The binder covered a patch of the target made of a strand, the helix that follows it, and a neighbouring hairpin, with exposed hydrophobic side chains ringed by charged ones. The target was an N-acetyltransferase domain-containing protein from Chloroflexota, and the binder was a nanobody. All structures and outcomes here came from computational prediction, and none was measured in an assay.

Target sequence: MTRIQYTETDQQGLDLIGALWQKLNEHHKVRSQQFESHYDKMTFEMRKEELLDKSEKGTMRIDLARDVNTGKLVGYCVSTVSRDRQGEIESIYIETDYRRSGIGDSFMKRALRWMDDLSVTKIKLEVGVGNEEVFAFYKLYDFYPRSTILWQVETREADKTG

Starting nanobody: QVQLQESGGGLVQPGGSLRLSCAASGSFDLGFSMGWYRQDPGKGRELVALISNGEDTNYAGSVKGRFTISRDNAKNTVYLEMSSLKPEDTAVYYCNAMVFTEDNRLAAFWGQGTQVTVSS

The predicted pose of the binder on its target:
């Protein structure tokens, strides 16, 4: 069994997750069907800018999972808490070969404990279309779907004209 | 206490090459990752290149294929080999280390910076 070391950092460590985020983005793209172009346009720099903006208006925690034997980062969880104490699990990714090793549970417990320490009572996360199988995992932590947001599919001409 | 000292900056013509070095000293092993950032006046620091434990590397798109990051654990030093330099690469370059502290936290440490100027 592979040994996993967990560490935490703040927004200054955000660049550490870039390569894994690209894998997460590709995963969402291939499962999104009508929204592949949306994910094709997303870059880690764009996502980082969004997350840093939230961090300026609140606080951020990044949990990292590293395989002790290889030294490689194999998973991350980015969480934010806003100034009005609303929490969000922004992004979570675990390398395929490391799934079902308890890393997801460790990430959730660390994030939820952190939010509890900050007196957060409203916590959300988003699940992209095509990934609904993770509902069973998040249900273990009392997350349930409450609403669905529908986007109109962009056309190439509308997408390109200012 | 972690101290990072950059060197190797200077003035170079477009198309030229430079090698930046960042020597780490103080009471720590080389950290979880080391990297290079750069900053234009009036802007924030932008990632240039990152090397982690396990030797995974990551590069900004604007430098991919032209810059190479490496580390020498025996010397506690990280390098940035820069080639095909462009005027747009002109900036102060900062060394960064993400270093383990107590309670399994990673903290960021920064060097004082070294100027790279690319002009004809």
């Amino acid at each position: 069994m592979t040994r996993i070391q967990y560490t935490e950092t703040d927004q200054q460590g955000l660049d550490l997750i870039g390569a894994l985020w690209q894998k997460l983005n590709e995963h969402h793209k291939v499962r999104s069907q009508q929204f592949e172009s949306h994910y094709d346009k997303m870059t880690f720099e764009m996502r980082k800018e969004e997350l840093l903006d939230k961090s300026e208006k609140g606080t951020m925690r990044i949990d990292l999972a590293r395989d002790v034997n290889t030294g490689k980062l194999v998973g991350y969880c980015v969480s934010t808490v806003s100034r009005d104490r609303q929490g969000e699990i922004e992004s979570i990714y675990i390398e395929t070969d490391y799934r079902r090793s308890g890393i997801g549970d460790s990430f959730m417990k660390r994030a939820l404990r952190w939010m509890d320490d900050l007196s957060v009572t409203k916590i959300k996360l988003e699940v992209g279309v095509g990934n609904e199988e993770v509902f069973a995992f998040y249900k273990l932590y009392d997350f349930y779907p409450r609403s669905t947001i529908l986007w109109q599919v962009e056309t190439r001409e509308a997408d390109k004209t200012g | 206490q972690v101290q990072l000292q950059e060197s190797g900056g200077g003035l170079v013509q477009p198309g030229g090459s430079l090698r930046l070095s960042c020597a780490a000293s103080g009471s720590f092993d080389l950290g979880f990752s080391m990297g290079w950032y750069r900053q234009d006046p009036g802007k924030g620091r932008e990632l240039v290149a990152l090397i982690s434990n396990g030797e995974d590397t990551n590069y900004a798109g604007s430098v991919k294929g032209r810059f190479t990051i490496s580390r020498d654990n025996a010397k506690n030093t990280v390098y940035l080999e820069m080639s095909s330099l462009k005027p747009e690469d002109t900036a102060v370059y900062y060394c960064n280390a993400m270093v383990f502290t107590e309670d399994n936290r990673l903290a960021a440490f920064w060097g004082q910076g070294t100027q790279v100027t690319v002009s004809s």

Numbering is sequential along each chain, not an antibody scheme. Every substitution was in the binder, and each candidate was built on the best design so far, the baseline.

## Candidate 1: F32L/D56F

The predicted verdict on F32L/D56F was a large loss. F32 in CDR1 had rested against target L16, L64 and R66, while D56 in CDR2 formed a salt bridge with target K72. The candidate had no reliable pose. Shrinking a packed ring or removing a charge pair could each have been responsible.

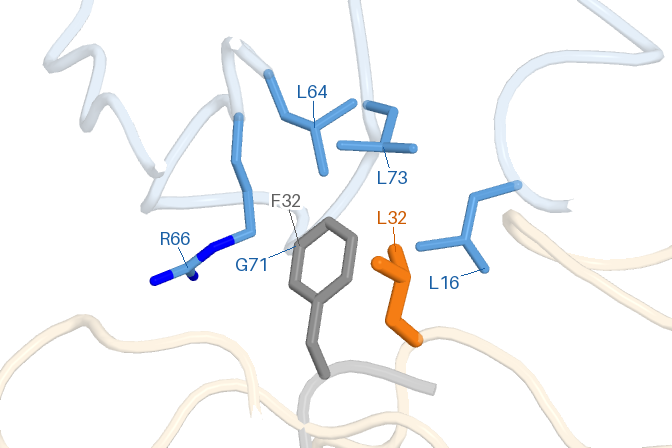
F32L near target L16, L64 and R66, with the old side chain gray, the new one orange and target residues blue. Each close-up shows one of several predicted models, with close polar atoms joined by dashes; a bond that most other predictions lack is treated as absent in the text.

## Candidate 2: F32Y

The prediction placed F32Y about level with the baseline. Tyrosine still touched target L16 and R66, though no longer L64. The site apparently tolerated a hydroxyl on the ring without benefiting, and F32 stayed.

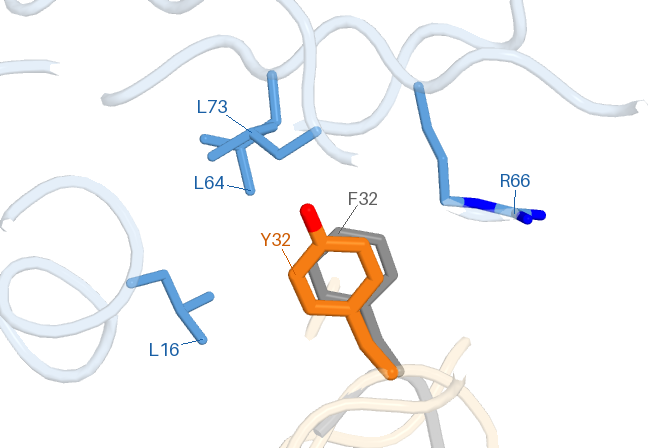
F32Y with target L16, L64, R66 and L73.

## Candidate 3: N104W/L106N

Carrying N104W/L106N, the modelled complex appeared far less stable. Both CDR3 residues had made backbone-to-backbone hydrogen bonds with target E8, with N104 also touching T7 and L106 bonding to T9. No dependable pose remained. The new side chains may have disturbed this pairing with the target strand.

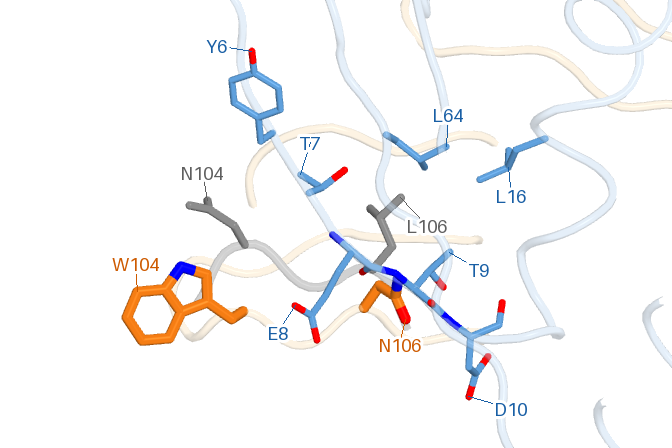
N104W/L106N laid onto the baseline pose, beside target T7, E8 and T9.

## Candidate 4: M98Y

Introducing M98Y left predicted affinity about unchanged. The CDR3 methionine had lain against target Q12, G13 and L16. Tyrosine kept L16 and hydrogen-bonded to the Q12 backbone, but the pose shifted. CDR2 gained contacts with target D15 while CDR3 lost some with T7 and E8, which looked like an even trade. It was not adopted.

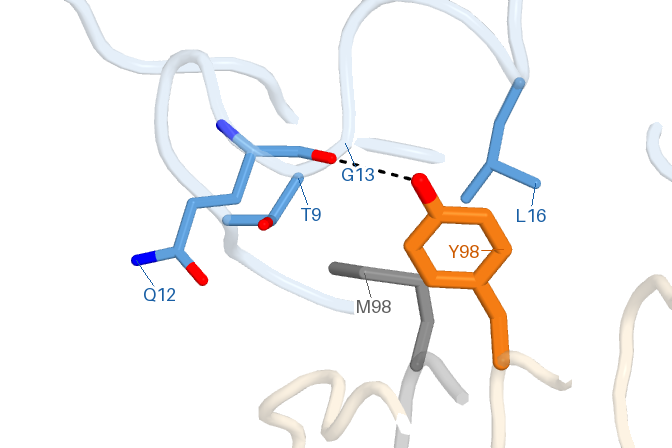
M98Y with target Q12, G13 and L16.

## Candidate 5: G54Q/R105M

Here G54Q/R105M sharply lowered predicted binding, leaving no trustworthy pose. G54 in CDR2 had grazed the target's T70–K72 loop, where a side chain might not fit. R105 in CDR3 had formed a salt bridge with target E8, which methionine cannot make. The two effects could not be separated.

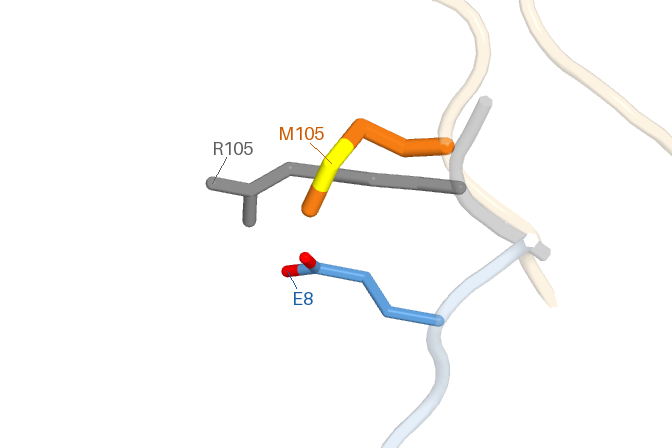
R105M laid onto the baseline pose, next to target E8.

## Candidate 6: S33W/N53L

S33W/N53L scored as a predicted loss. S33 in CDR1 had only brushed target L16, and tryptophan settled against L16 and L73. N53 in CDR2 had been marginally near target G71, and leucine found no steady partner. Binder L50 gained target D15, but F32 lost L16, so the indole may have displaced useful packing.

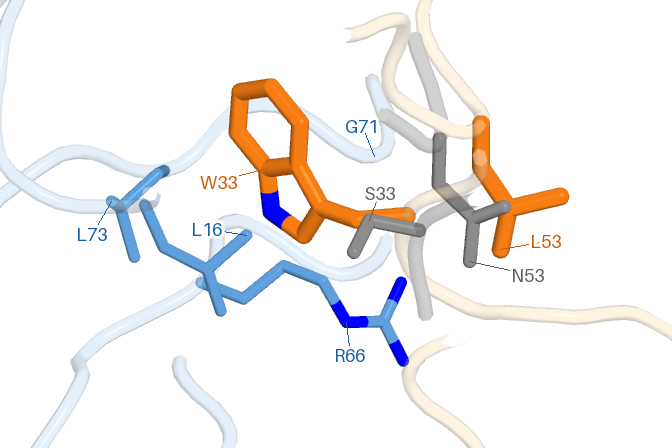
S33W/N53L with target L16, G71 and L73.

## Candidate 7: L106F

Scoring put L106F far below the baseline in predicted binding. Leucine's backbone had bonded to target E8 and T9, and phenylalanine gave no credible pose. Since those bonds do not require leucine, the ring was probably too bulky for the space beside the strand.

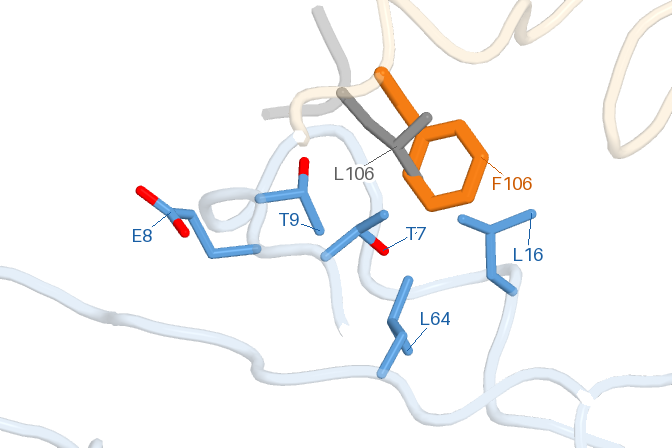
L106F with target E8, T9, L16 and L64.

## Candidate 8: L106K

With L106K, the complex was predicted to be much less stable. Again no convincing pose replaced the pairing with target E8 and T9. Lysine is flexible, so its length or a charge near target L16 seemed the likelier problem.

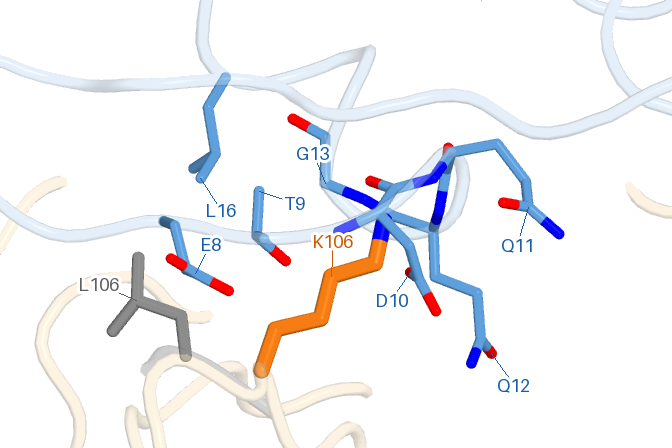
L106K laid onto the baseline pose, near target E8, T9 and L16.

## Candidate 9: L106H

Introducing L106H greatly reduced predicted affinity, and the pose along target E8 and T9 again became uncertain. Histidine brings both a ring and polarity. Together, these results suggested that position 106 needed a compact aliphatic side chain.

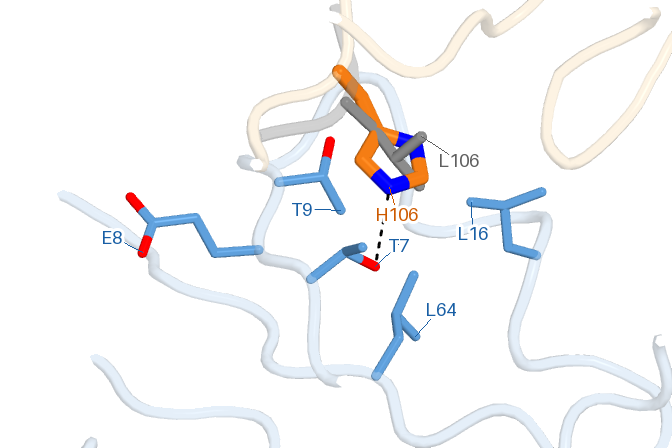
L106H with target E8, T9, L16 and L64.

## Candidate 10: L30T/M98Y

Here L30T/M98Y raised predicted binding, and it became the baseline. Y98 again exchanged methionine's packing on target Q12 and G13 for a bond to the Q12 backbone, keeping L16. The pose shifted: binder L50 reached target D15, and D56 paired with target K23, though close to the like-charged E95. Binder F32 let go of L16 and R66.

M98Y alone had been neutral, which pointed to L30T or the combination. Neither residue at CDR1 position 30 touched the target steadily, so the contacts did not explain the gain.

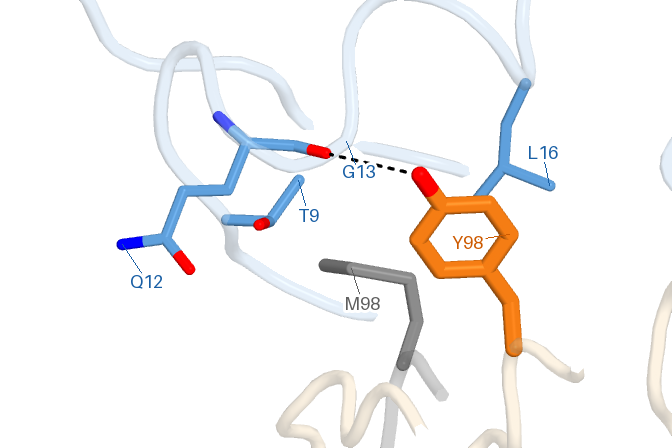
M98Y with target T9, Q12, G13 and L16.

## Candidate 11: F32Y/L106V

The computed verdict on F32Y/L106V was a loss. F32 had no steady contact in this baseline, whereas tyrosine bonded to target T7 and touched L16, L64, R66 and L73. V106 traded leucine's packing on target T9 and L16 for T7 and backbone bonds to E8 and T9. Elsewhere, binder D56, N58 and T101 lost polar links to target K23, D15 and Q5, which may have outweighed those additions.

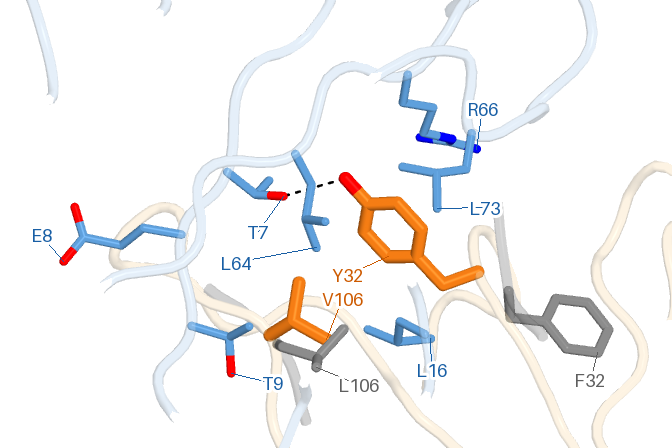
F32Y/L106V with target T7, E8, T9, L16 and R66.

## Candidate 12: N104L

The prediction ranked N104L below the baseline. Asparagine had hydrogen-bonded to target Q5 and, through its backbone, to E8. Leucine merely leaned on Q5, and binder T101 lost its own bond there. This strand edge seemed to prefer a small hydrogen-bonding side chain.

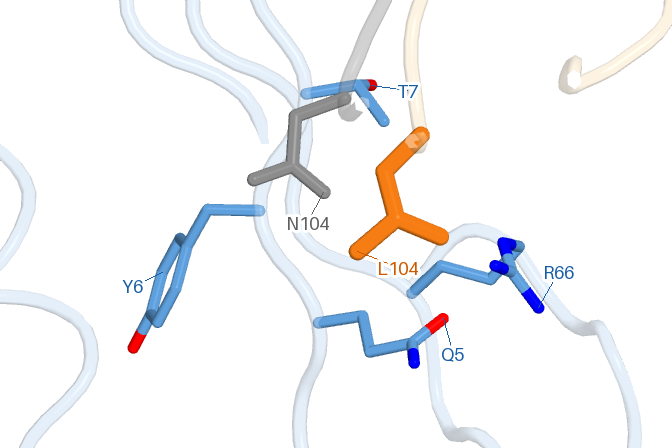
N104L with target Q5, Y6 and T7.

## Candidate 13: D56N/F100P

Carrying D56N/F100P, the modelled complex looked less stable. N56 escaped the repulsion from target E95 but gave up the K23 salt bridge, instead contacting K72 and the L73 backbone. F100 in CDR3 had spanned target T7, L16, R66 and L73, while proline reached only T7. Binder T101 and N104 also lost their bonds to Q5. Either substitution could have contributed.

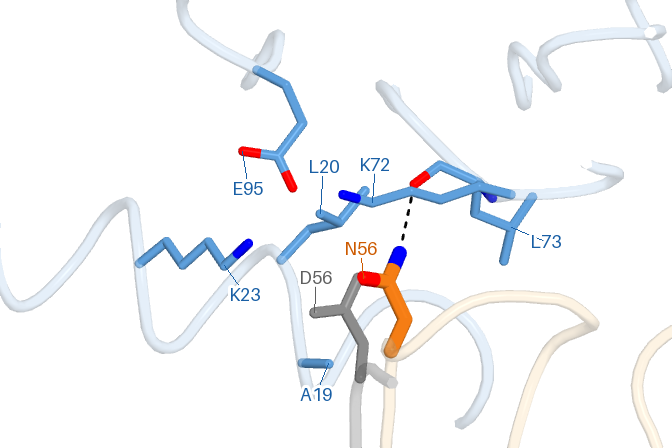
D56N with target K23, K72, L73 and E95.

## Candidate 14: S52L

Introducing S52L increased predicted affinity, and it was carried forward. The CDR2 serine had made no lasting contact, whereas leucine packed against target L73. Binder F32 regained target L16 and R66, although T101 lost Q5 and L106 lost L16. Covering an exposed leucine with another leucine was a plausible source of the gain.

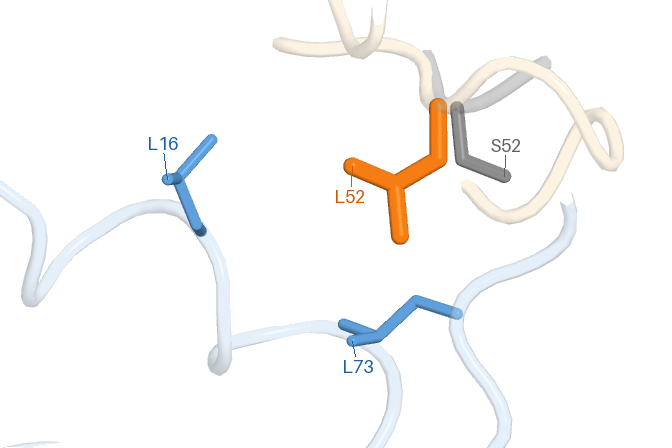
S52L with target L16 and L73.

## Candidate 15: L50R/N53Q

Here L50R/N53Q weakened predicted binding severely, with no reliable pose. L50 in CDR2 had sat against target D15 and L16, while N53 only skimmed T70 and G71. Arginine might in principle pair with D15, but crowding a large charged group against L16 could have cost more. N53Q was not tested separately.

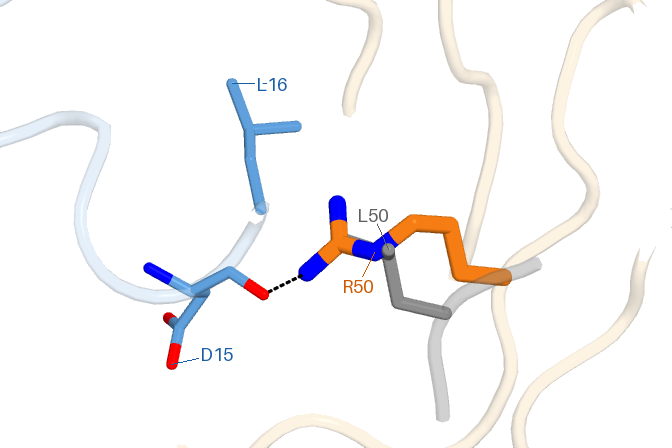
L50R with target D15 and L16.

## Candidate 16: Y98T

Y98T scored as neutral in the prediction, so Y98 stayed. Threonine lost the bond to the target's Q12 backbone and the contact with G13, but still touched L16. That contact, shared by methionine, tyrosine and threonine, may have been all this position needed.

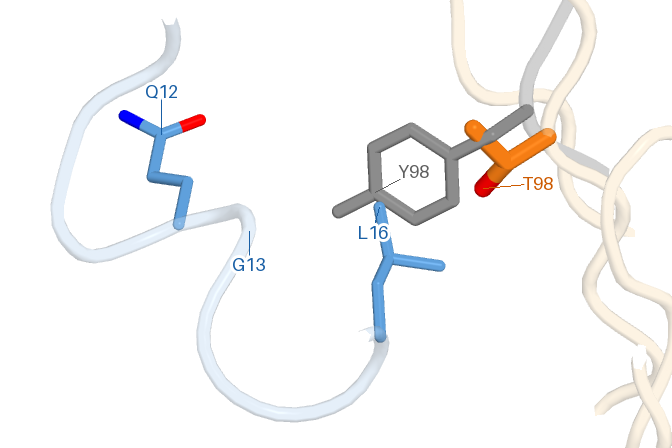
Y98T with target Q12, G13 and L16.

## Candidate 17: N53D/L106V

The prediction placed N53D/L106V above the baseline, which it replaced. Where N53 had hardly reached the target loop, aspartate formed a salt bridge with R66 and touched G71. V106 turned leucine's glancing contacts into packing on target T9 and L16. Binder T30 now bonded to target Q5 and R66, while F32 withdrew from L16 and R66. The charge pair and the snug valine both made chemical sense, but neither was isolated, and L106V had also appeared in a losing pair.

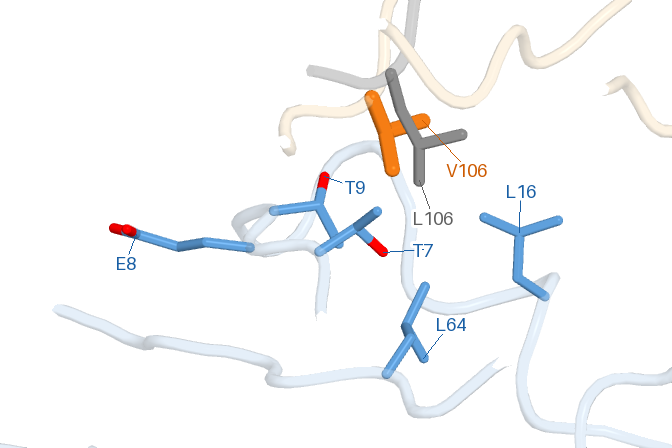
L106V with target T7, T9, L16 and L64.

## Candidate 18: L50T/Y59S

With L50T/Y59S, the modelled complex appeared far less stable. T50 lost target L16 and scarcely reached D15, while CDR2 position 59 remained only marginally near target E45. Binder L52 and N58 gained target A19, and D56 paired with K23, but the T30–Q5 contacts and D53–R66 salt bridge disappeared. Losing leucine's packing may have let the binder slip, though Y59S could also have mattered.

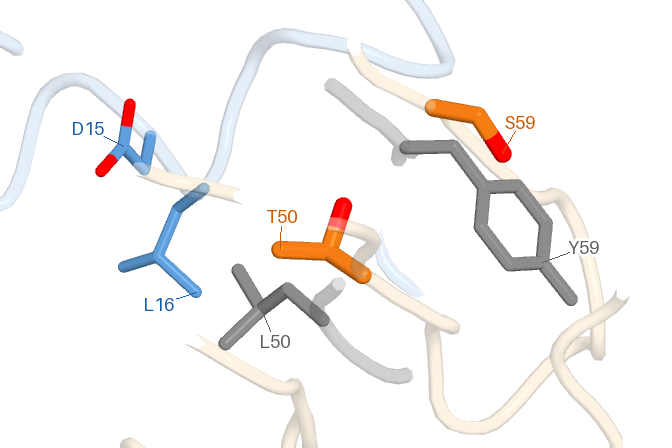
L50T/Y59S with target D15 and L16.

## What the predictions favored

The best design was candidate 17, carrying L30T/S52L/N53D/M98Y/L106V. It had a confidently modelled interface and was predicted to bind far better than the start.

Final nanobody: QVQLQESGGGLVQPGGSLRLSCAASGSFDTGFSMGWYRQDPGKGRELVALILDGEDTNYAGSVKGRFTISRDNAKNTVYLEMSSLKPEDTAVYYCNAYVFTEDNRVAAFWGQGTQVTVSS

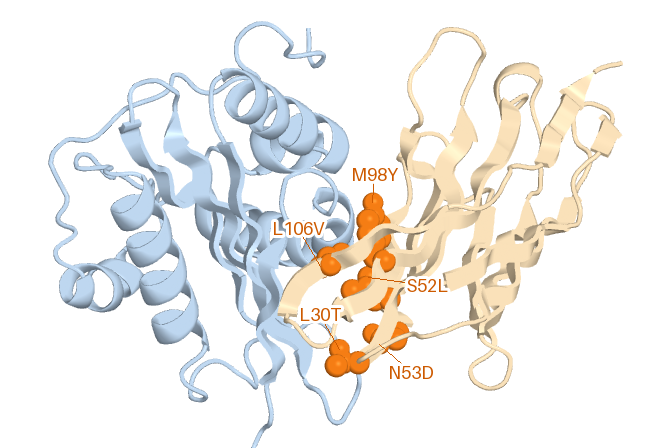
The whole final complex, with the target pale blue, the binder pale orange and the substituted side chains as orange spheres.

The predictions favored hydrophobic cover over target L16, supplied by binder L50, Y98, F100 and V106, and extended to target L73 by L52. Position 98 was permissive, while 106 accepted only leucine or valine among the residues tried.

Around that centre, the models favored matched polar partners. Binder D53 and D56 met target R66 and K72, R105 met E8, and framework Y37 bonded to D15. Small hydrogen-bonding residues suited the target strand, with T30 and N104 at Q5 and the N104 backbone paired to E8.

The clearest things to avoid were rings or a positive charge at 106 and a hydrophobic replacement at 104. Paired substitutions also argued, less directly, against polar residues at 50, proline at 100 and removing the charges at 56 or 105. Added contacts were not enough for a predicted gain when established ones were lost elsewhere.